Editing a minibinder against an Imm21 family immunity protein

The target is an Imm21 family immunity protein from Glycomyces, or possibly one domain of it. Its site is mostly loops, with a strand and short helical stretches, and mixes aromatic side chains with many acidic ones.

Target sequence: MTYSDLAWINTTGGPIVVLQALHAAAWGGAEDDPDCEDELDGWGDYGTACRVDDRIGLVGYGEPVEGIAPQYKAEFGPDGAPFRALVLGDEPLMSTFVPVHRIALRWYCADSYEHLFATVEAALPQADWTSPLEWEVPPGGLVMMDSAFVLADYENGLWDEERPIPIDLPPGRYRIETAELANATRSAVAIAHRFTPTV

Starting binder, 81 residues: RIIIGGQMVLFRSKDLRVQKLLIRLRKLRVESDPEERARFNRLFERAEGEAEEILARDGEPTPDDLVRILDEMEEEFLAGR

Predicted structure:
């Protein structure tokens, strides 16, 4: 398999987000409040995603529902949010999902798809997986997209033919871990987020 | 750090002004009809060309460079509506 055959998703400068497909329509993207030009506070769900520093994290989203106790506690989200989103760090990197390895892969640098793939495949056996978190994958799986936008933006041609990337995983609880995958000279570097079923 | 296939790489920045401009421009594109989108794409390619010229001449564009390029693009796009 070549990575050029995979669908890739671009970013506009903020993080990539992974949403549970059943609830992805509730992701509100970025709000553009002119009074909050240089502050994240007025940016909505995008702003919440951006506050997940240089690490992977879970945030709450969606309009709070009165009387609903949070069943999915967000590590970085507001109380009362009914859904959870996975934020893939703050580096705005073009990303894909590699099904055979069950990894979300973020392109940091490489001379070509072939160079990136060779580097990733060579580094995987010795990868240093860190920053574990656990997250439920529901029926219907996950979807990966630019945190700044909503699903409708893609349907209306945000990135021409580009669409959010489906992540087809069996339903269940997963451990999600992060590794940097690089060659010795660091002329090819990727960030990987591995989904492993918990036992 | 050469990224092949990612067009937004030239404007990749954690500077909030750059991010706000890129988000606003993409939403303007979404709201445009197909003819205006074609014009948007041409203007964006020109903006990318300006950033590439800076990269080749001076090294990585500063956030101020990117803001200027994107502001000028937005102004031209809106003026042509």
């Amino acid at each position: 398999m070549t990575y050029s055959d995979l669908a890739w998703i671009n970013t506009t400068g903020g993080p990539i987000v992974v949403l549970q497909a059943l609830h992805a329509a509730a992701w509100g993207g970025a709000e553009d409040d002119p009074d909050c030009e240089d502050e994240l506070d007025g940016w909505g769900d995008y702003g919440t995603a951006c506050r997940v520093d240089d690490r992977i994290g879970l945030v709450g989203y969606g309009e709070p529902v009165e009387g609903i106790a949070p069943q999915y506690k967000a590590e970085f989200g507001p109380d009362g949010a009914p859904f959870r989103a996975l934020v893939l760090g703050d580096e705005p990197l073009m990303s894909t999902f590699v099904p055979v390895h069950r990894i979300a892969l973020r392109w940091y640098c490489a001379d070509s798809y072939e160079h990136l793939f060779a580097t990733v495949e060579a580094a995987l056996p010795q990868a240093d997986w860190t920053s574990p978190l656990e997250w439920e994958v529901p029926p219907g799986g996950l979807v990966m997209m630019d945190s700044a936008f909503v699903l409708a933006d893609y349907e209306n041609g945000l990135w021409d033919e580009e669409r959010p990337i489906p992540i087809d995983l069996p339903p269940g609880r997963y451990r999600i871990e992060t590794a940097e995958l690089a060659n010795a000279t660091r002329s090819a570097v990727a960030i990987a987020h591995r989904f492993t079923p918990t036992v | 750090r050469i990224i092949i296939g990612g067009q937004m790489v030239l404007f990749r920045s954690k500077d909030l002004r750059v991010q706000k401009l890129l988000i606003r421009l993409r939403k303007l594109r979404v709201e445009s009809d197909p003819e205006e989108r074609a014009r948007f794409n041409r203007l964006f390619e020109r903006a990318e060309g300006e950033a590439e010229e800076i990269l080749a001449r001076d090294g990585e564009p500063t956030p101020d460079d990117l803001v200027r390029i994107l502001d000028e693009m937005e102004e031209e796009f809106l003026a042509g509506r």

The structures are computed, as is every gain, loss or tie in binding; nothing here is measured. Each step edits the best design so far, called the reference, and is compared with it.

1. Does K20L, in the binder's first helix, weaken its hold on the target? No, the predicted hold is about the same. K20 forms a salt bridge with target D32, hydrogen-bonds to the D33 backbone and lies against W43. Leucine gives up the polar bonds but packs against target P34, E37 and W43, perhaps an even trade. The reference stands.

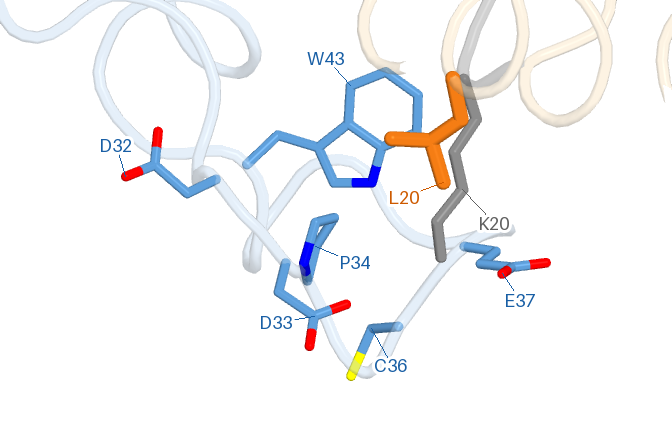
K20L near target D32, D33, P34, E37 and W43, with the old side chain gray, the new one orange and target residues blue. Dashes in these pictures mark polar contacts in a single prediction; the discussion ignores those that don't recur across predictions.

2. What do R1M and I23E together do to affinity? They lower it sharply in the prediction. No reliable pose emerges. In the reference, N-terminal R1 rests on target C109, while I23, in the first helix, sits among target A30, Y46, A148 and F149. A carboxylate in that hydrophobic pocket is plausibly costly, though the edits are not tested apart. Both are dropped.

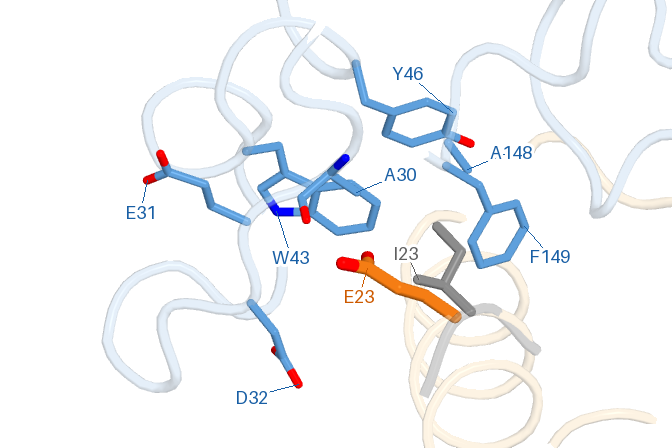
I23E, laid onto the earlier pose, among target A30, Y46, A148 and F149.

3. Is it true that G6R, in the binder's N-terminal loop, binds more poorly than the reference? No, computed binding is comparable. Glycine grazes target M94 and arginine only brushes W107, so neither seems to contribute much. The glycine stays.

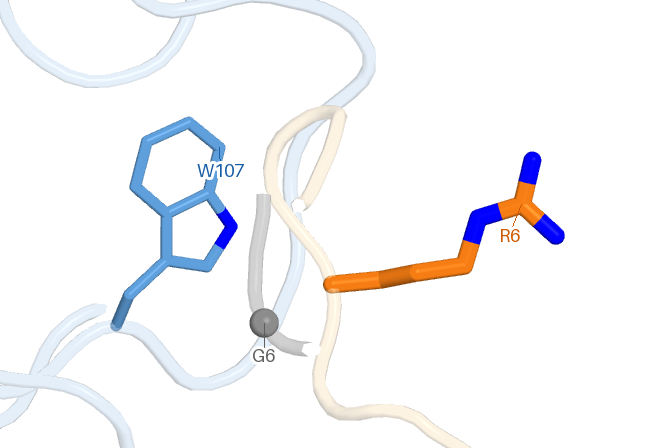
G6R beside target W107, with the old binder laid onto the new pose.

4. How does I2L, near the start of that loop, fare against the reference? It fares far better in the prediction. The residue's own contacts do not explain this: isoleucine hardly reaches target A110, and leucine has no consistent partner. Farther along, binder Q7 gains hydrogen bonds to target T11 and the P92 backbone. Moving the side-chain branch away from the backbone may let the loop settle differently. This variant becomes the reference.

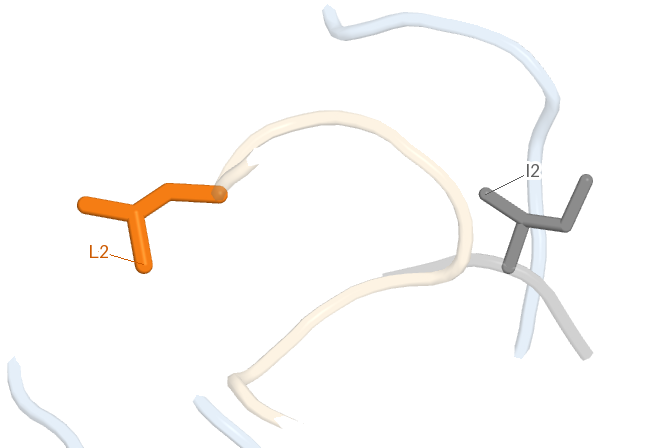
I2L, with the old binder laid onto the new pose and no target residue close enough to draw.

5. With Q19R, in the first helix, is binding tightened or loosened? Tightened, according to the model. Arginine keeps the glutamine's hydrogen bonds to target Y46 and the G13 backbone, and packs along G13 and G14 instead of G13 and W43. A long, positive hydrogen-bond donor probably suits this exposed backbone in acidic surroundings. Q19R joins I2L in the reference.

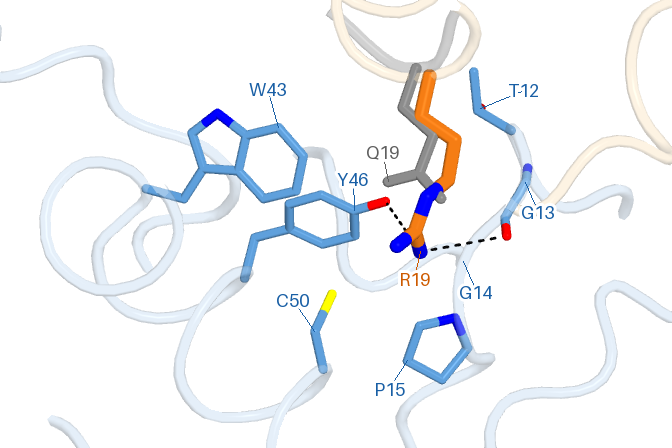
Q19R with target G13, G14, W43 and Y46.

6. Does K20L weaken the hold of this newer reference? Yes, the predicted hold is much weaker. K20 now only skims target E39 and W43, and leucine packs against E37 and W43. Next door, binder R19 loses its contact with target G14 but gains a salt bridge to D90, while binder K14 loses its own. These changes do not clearly account for so large a drop. Given step 1, the edit's effect seems to depend on the rest of the design. K20 stays.

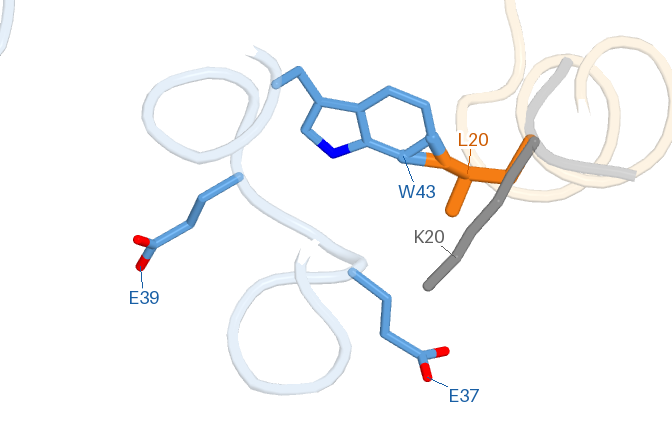
K20L beside target E37, E39 and W43.

7. What does R37D, in the binder's second helix, do to affinity? It greatly reduces the computed affinity. Arginine hydrogen-bonds to the backbone of target N156, whereas aspartate finds no lasting contact. It is shorter, cannot donate that bond and brings negative charge toward an acidic loop, any of which could matter. The reference keeps R37.

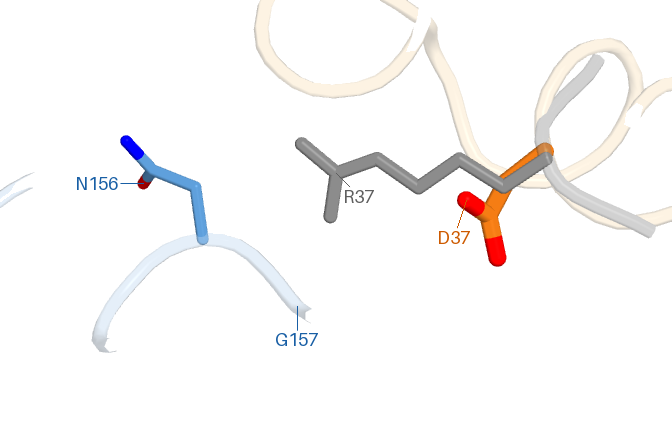
R37D near target N156 and G157.

8. Does Q7M, in the N-terminal loop, bind more poorly than the reference? No, the two are predicted to bind comparably. Glutamine packs against target N10 and M94 and hydrogen-bonds to T11 and P92. Methionine replaces all this with packing against P92 and L93. Hydrophobic contact apparently makes up for the lost bonds, but with no advantage Q7 remains.

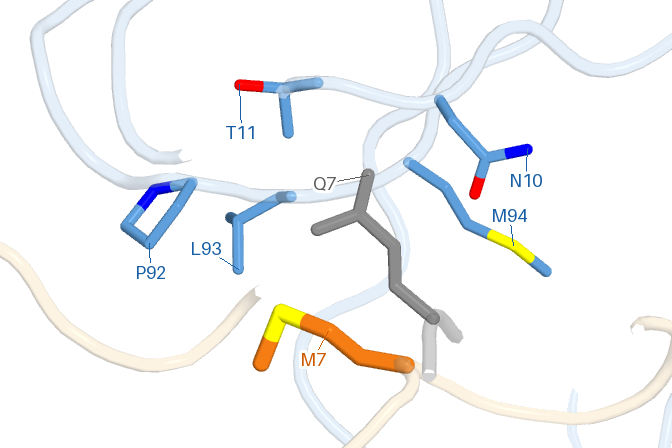
Q7M among target N10, T11, P92, L93 and M94.

9. How does the pair L16A and F40L fare? It fares worse in the model. L16, in the first helix, leans on target W43, which alanine scarcely reaches. F40, in the second, leans on target W159, a contact that leucine loses. Smaller side chains probably leave these tryptophans less well covered, although the cost cannot be divided between the edits. Neither is kept.

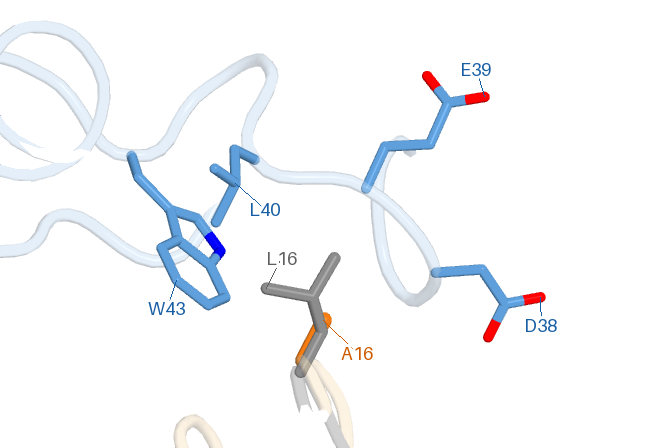
L16A near target D38, E39, L40 and W43.

10. With R12E, in the loop before the first helix, is binding tightened or loosened? Loosened, by the look of the prediction. Arginine only grazes target P92. Glutamate packs against it but sits close to target E91, and binder K14 loses its salt bridge with D90. Repulsion between like charges is a likely cause, and R12 stays.

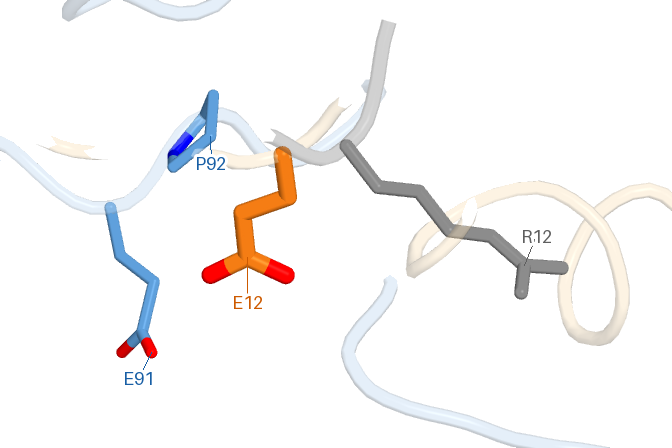
R12E beside target E91 and P92.

11. Do I4T and K27E together weaken the hold? Yes, the predicted hold is far weaker. The variant has no dependable pose. In the reference, I4 in the N-terminal loop lightly touches target Y108 and C109, while K27 in the first helix bonds to the A30 backbone and lies against F149. Glutamate cannot donate that bond and adds negative charge, and threonine offers less hydrophobic surface. Either could be responsible, and both are discarded.

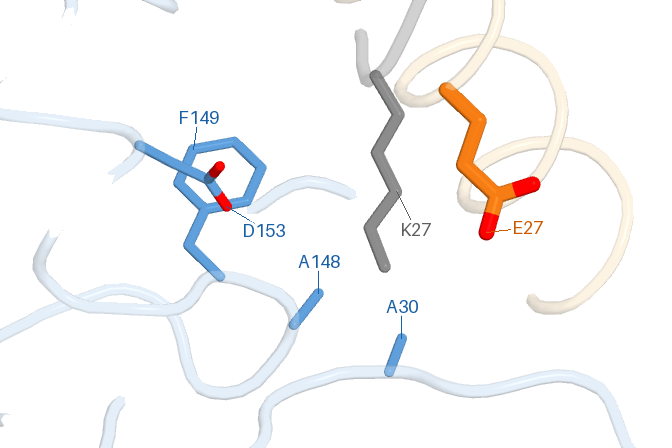
K27E with target A30, A148, F149 and D153.

12. What does K20R do to affinity? It leaves the computed affinity about where it was. Where lysine skims target E39 and W43, arginine forms salt bridges with D32 and E39 and packs against W43. Exposed salt bridges compete with water, which may be why they bring no clear benefit. The reference is unchanged.

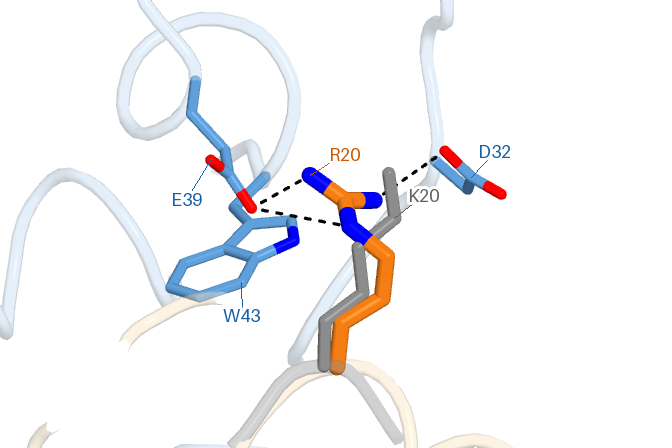
K20R with target D32, E39 and W43.

13. Is it true that Q7Y with R29M binds more poorly than the reference? Yes, far more poorly in the prediction. Neither new side chain holds a steady contact. Q7's bonds to target T11 and P92 disappear. So do the contacts of R29, in the first helix: a hydrogen bond to the target G157 backbone, packing against W159 and a salt bridge with D160. The tolerance of Q7M casts suspicion on R29M, but tyrosine is bulkier than methionine and may also cost something. Both are dropped.

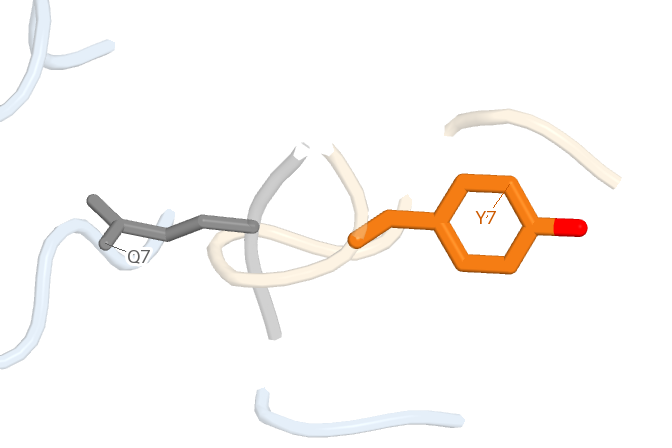
Q7Y, with the old binder laid onto the new pose and no target residue near enough to show.

14. How does the pair G5Y and I23M fare? Its modelled binding is worse. The pose shifts. G5, in the N-terminal loop, makes backbone hydrogen bonds with target M94 and Y108, whereas tyrosine packs against C109 instead. Methionine at 23 keeps target A30 and Y46 but trades A148 and F149 for D32 and W43. Either a crowded loop or a poorer pocket fit could explain the loss. The reference stands.

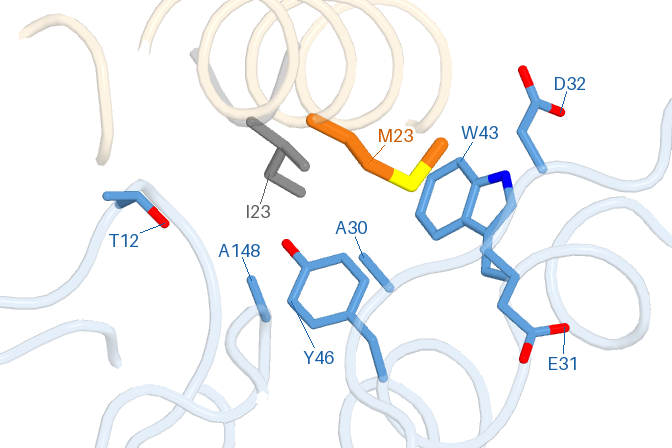
I23M among target A30, D32, W43, Y46 and A148.

15. With I4W and K14N, is binding tightened or loosened? Tightened, the model suggests. Tryptophan packs against target Y108 and C109, which isoleucine only brushes. Asparagine at 14, just before the first helix, gives up the lysine's salt bridges with target D90 and E91, while binder R19 picks up D90 and binder F11 settles against target T12 and W159. The larger ring on the strand is a plausible benefit, but neither edit can be credited alone. Both are kept.

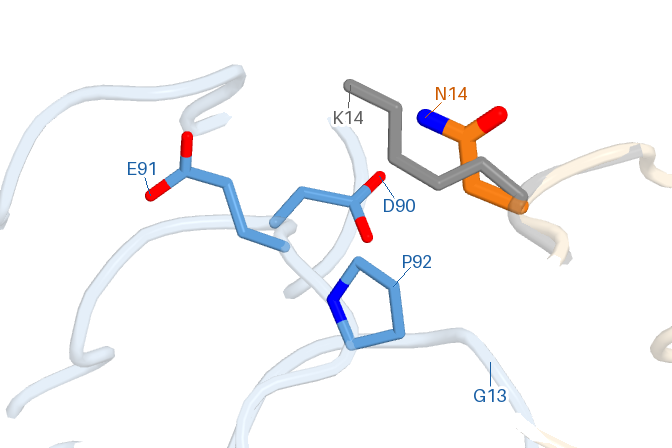
K14N near target G13, D90, E91 and P92.

The best design carries I2L, I4W, K14N and Q19R. It has a confidently modelled interface and is predicted to bind far better than the start.

Final sequence: RLIWGGQMVLFRSNDLRVRKLLIRLRKLRVESDPEERARFNRLFERAEGEAEEILARDGEPTPDDLVRILDEMEEEFLAGR

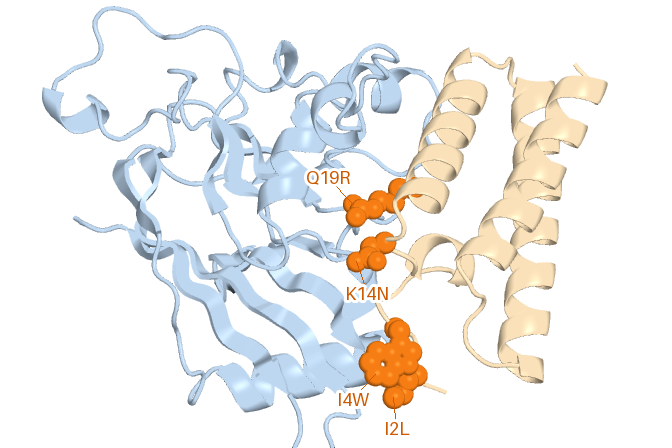
The final complex, target pale blue and binder pale orange, with side chains that differ from the start as orange spheres.

The predictions favor an N-terminal loop that lies along the target's W107–C109 strand, with leucine at binder position 2, tryptophan at 4 (tested only with K14N) and glycine retained at 5. Position 7 accepts glutamine or methionine. Hydrophobic side chains cover the target's aromatics: L16 on W43, F11 on W159, and I23 in the pocket formed by A30, Y46, A148 and F149.

Around these, the predictions favor long, positive hydrogen-bond donors. Binder R19 reaches target Y46 and D90, and R37 reaches the N156 backbone. R26, K27 and R29 line the target from F149 to D160, though none is tested alone. Lysine and arginine serve equally at position 20, where leucine is a risk.

Above all, the predictions argue against added negative charge, since every variant that introduces aspartate or glutamate fares worse. Paired edits also caution against shrinking the side chains at 16 and 40 together, or disturbing 5 and 23. Extra salt bridges alone promise no gain in predicted affinity.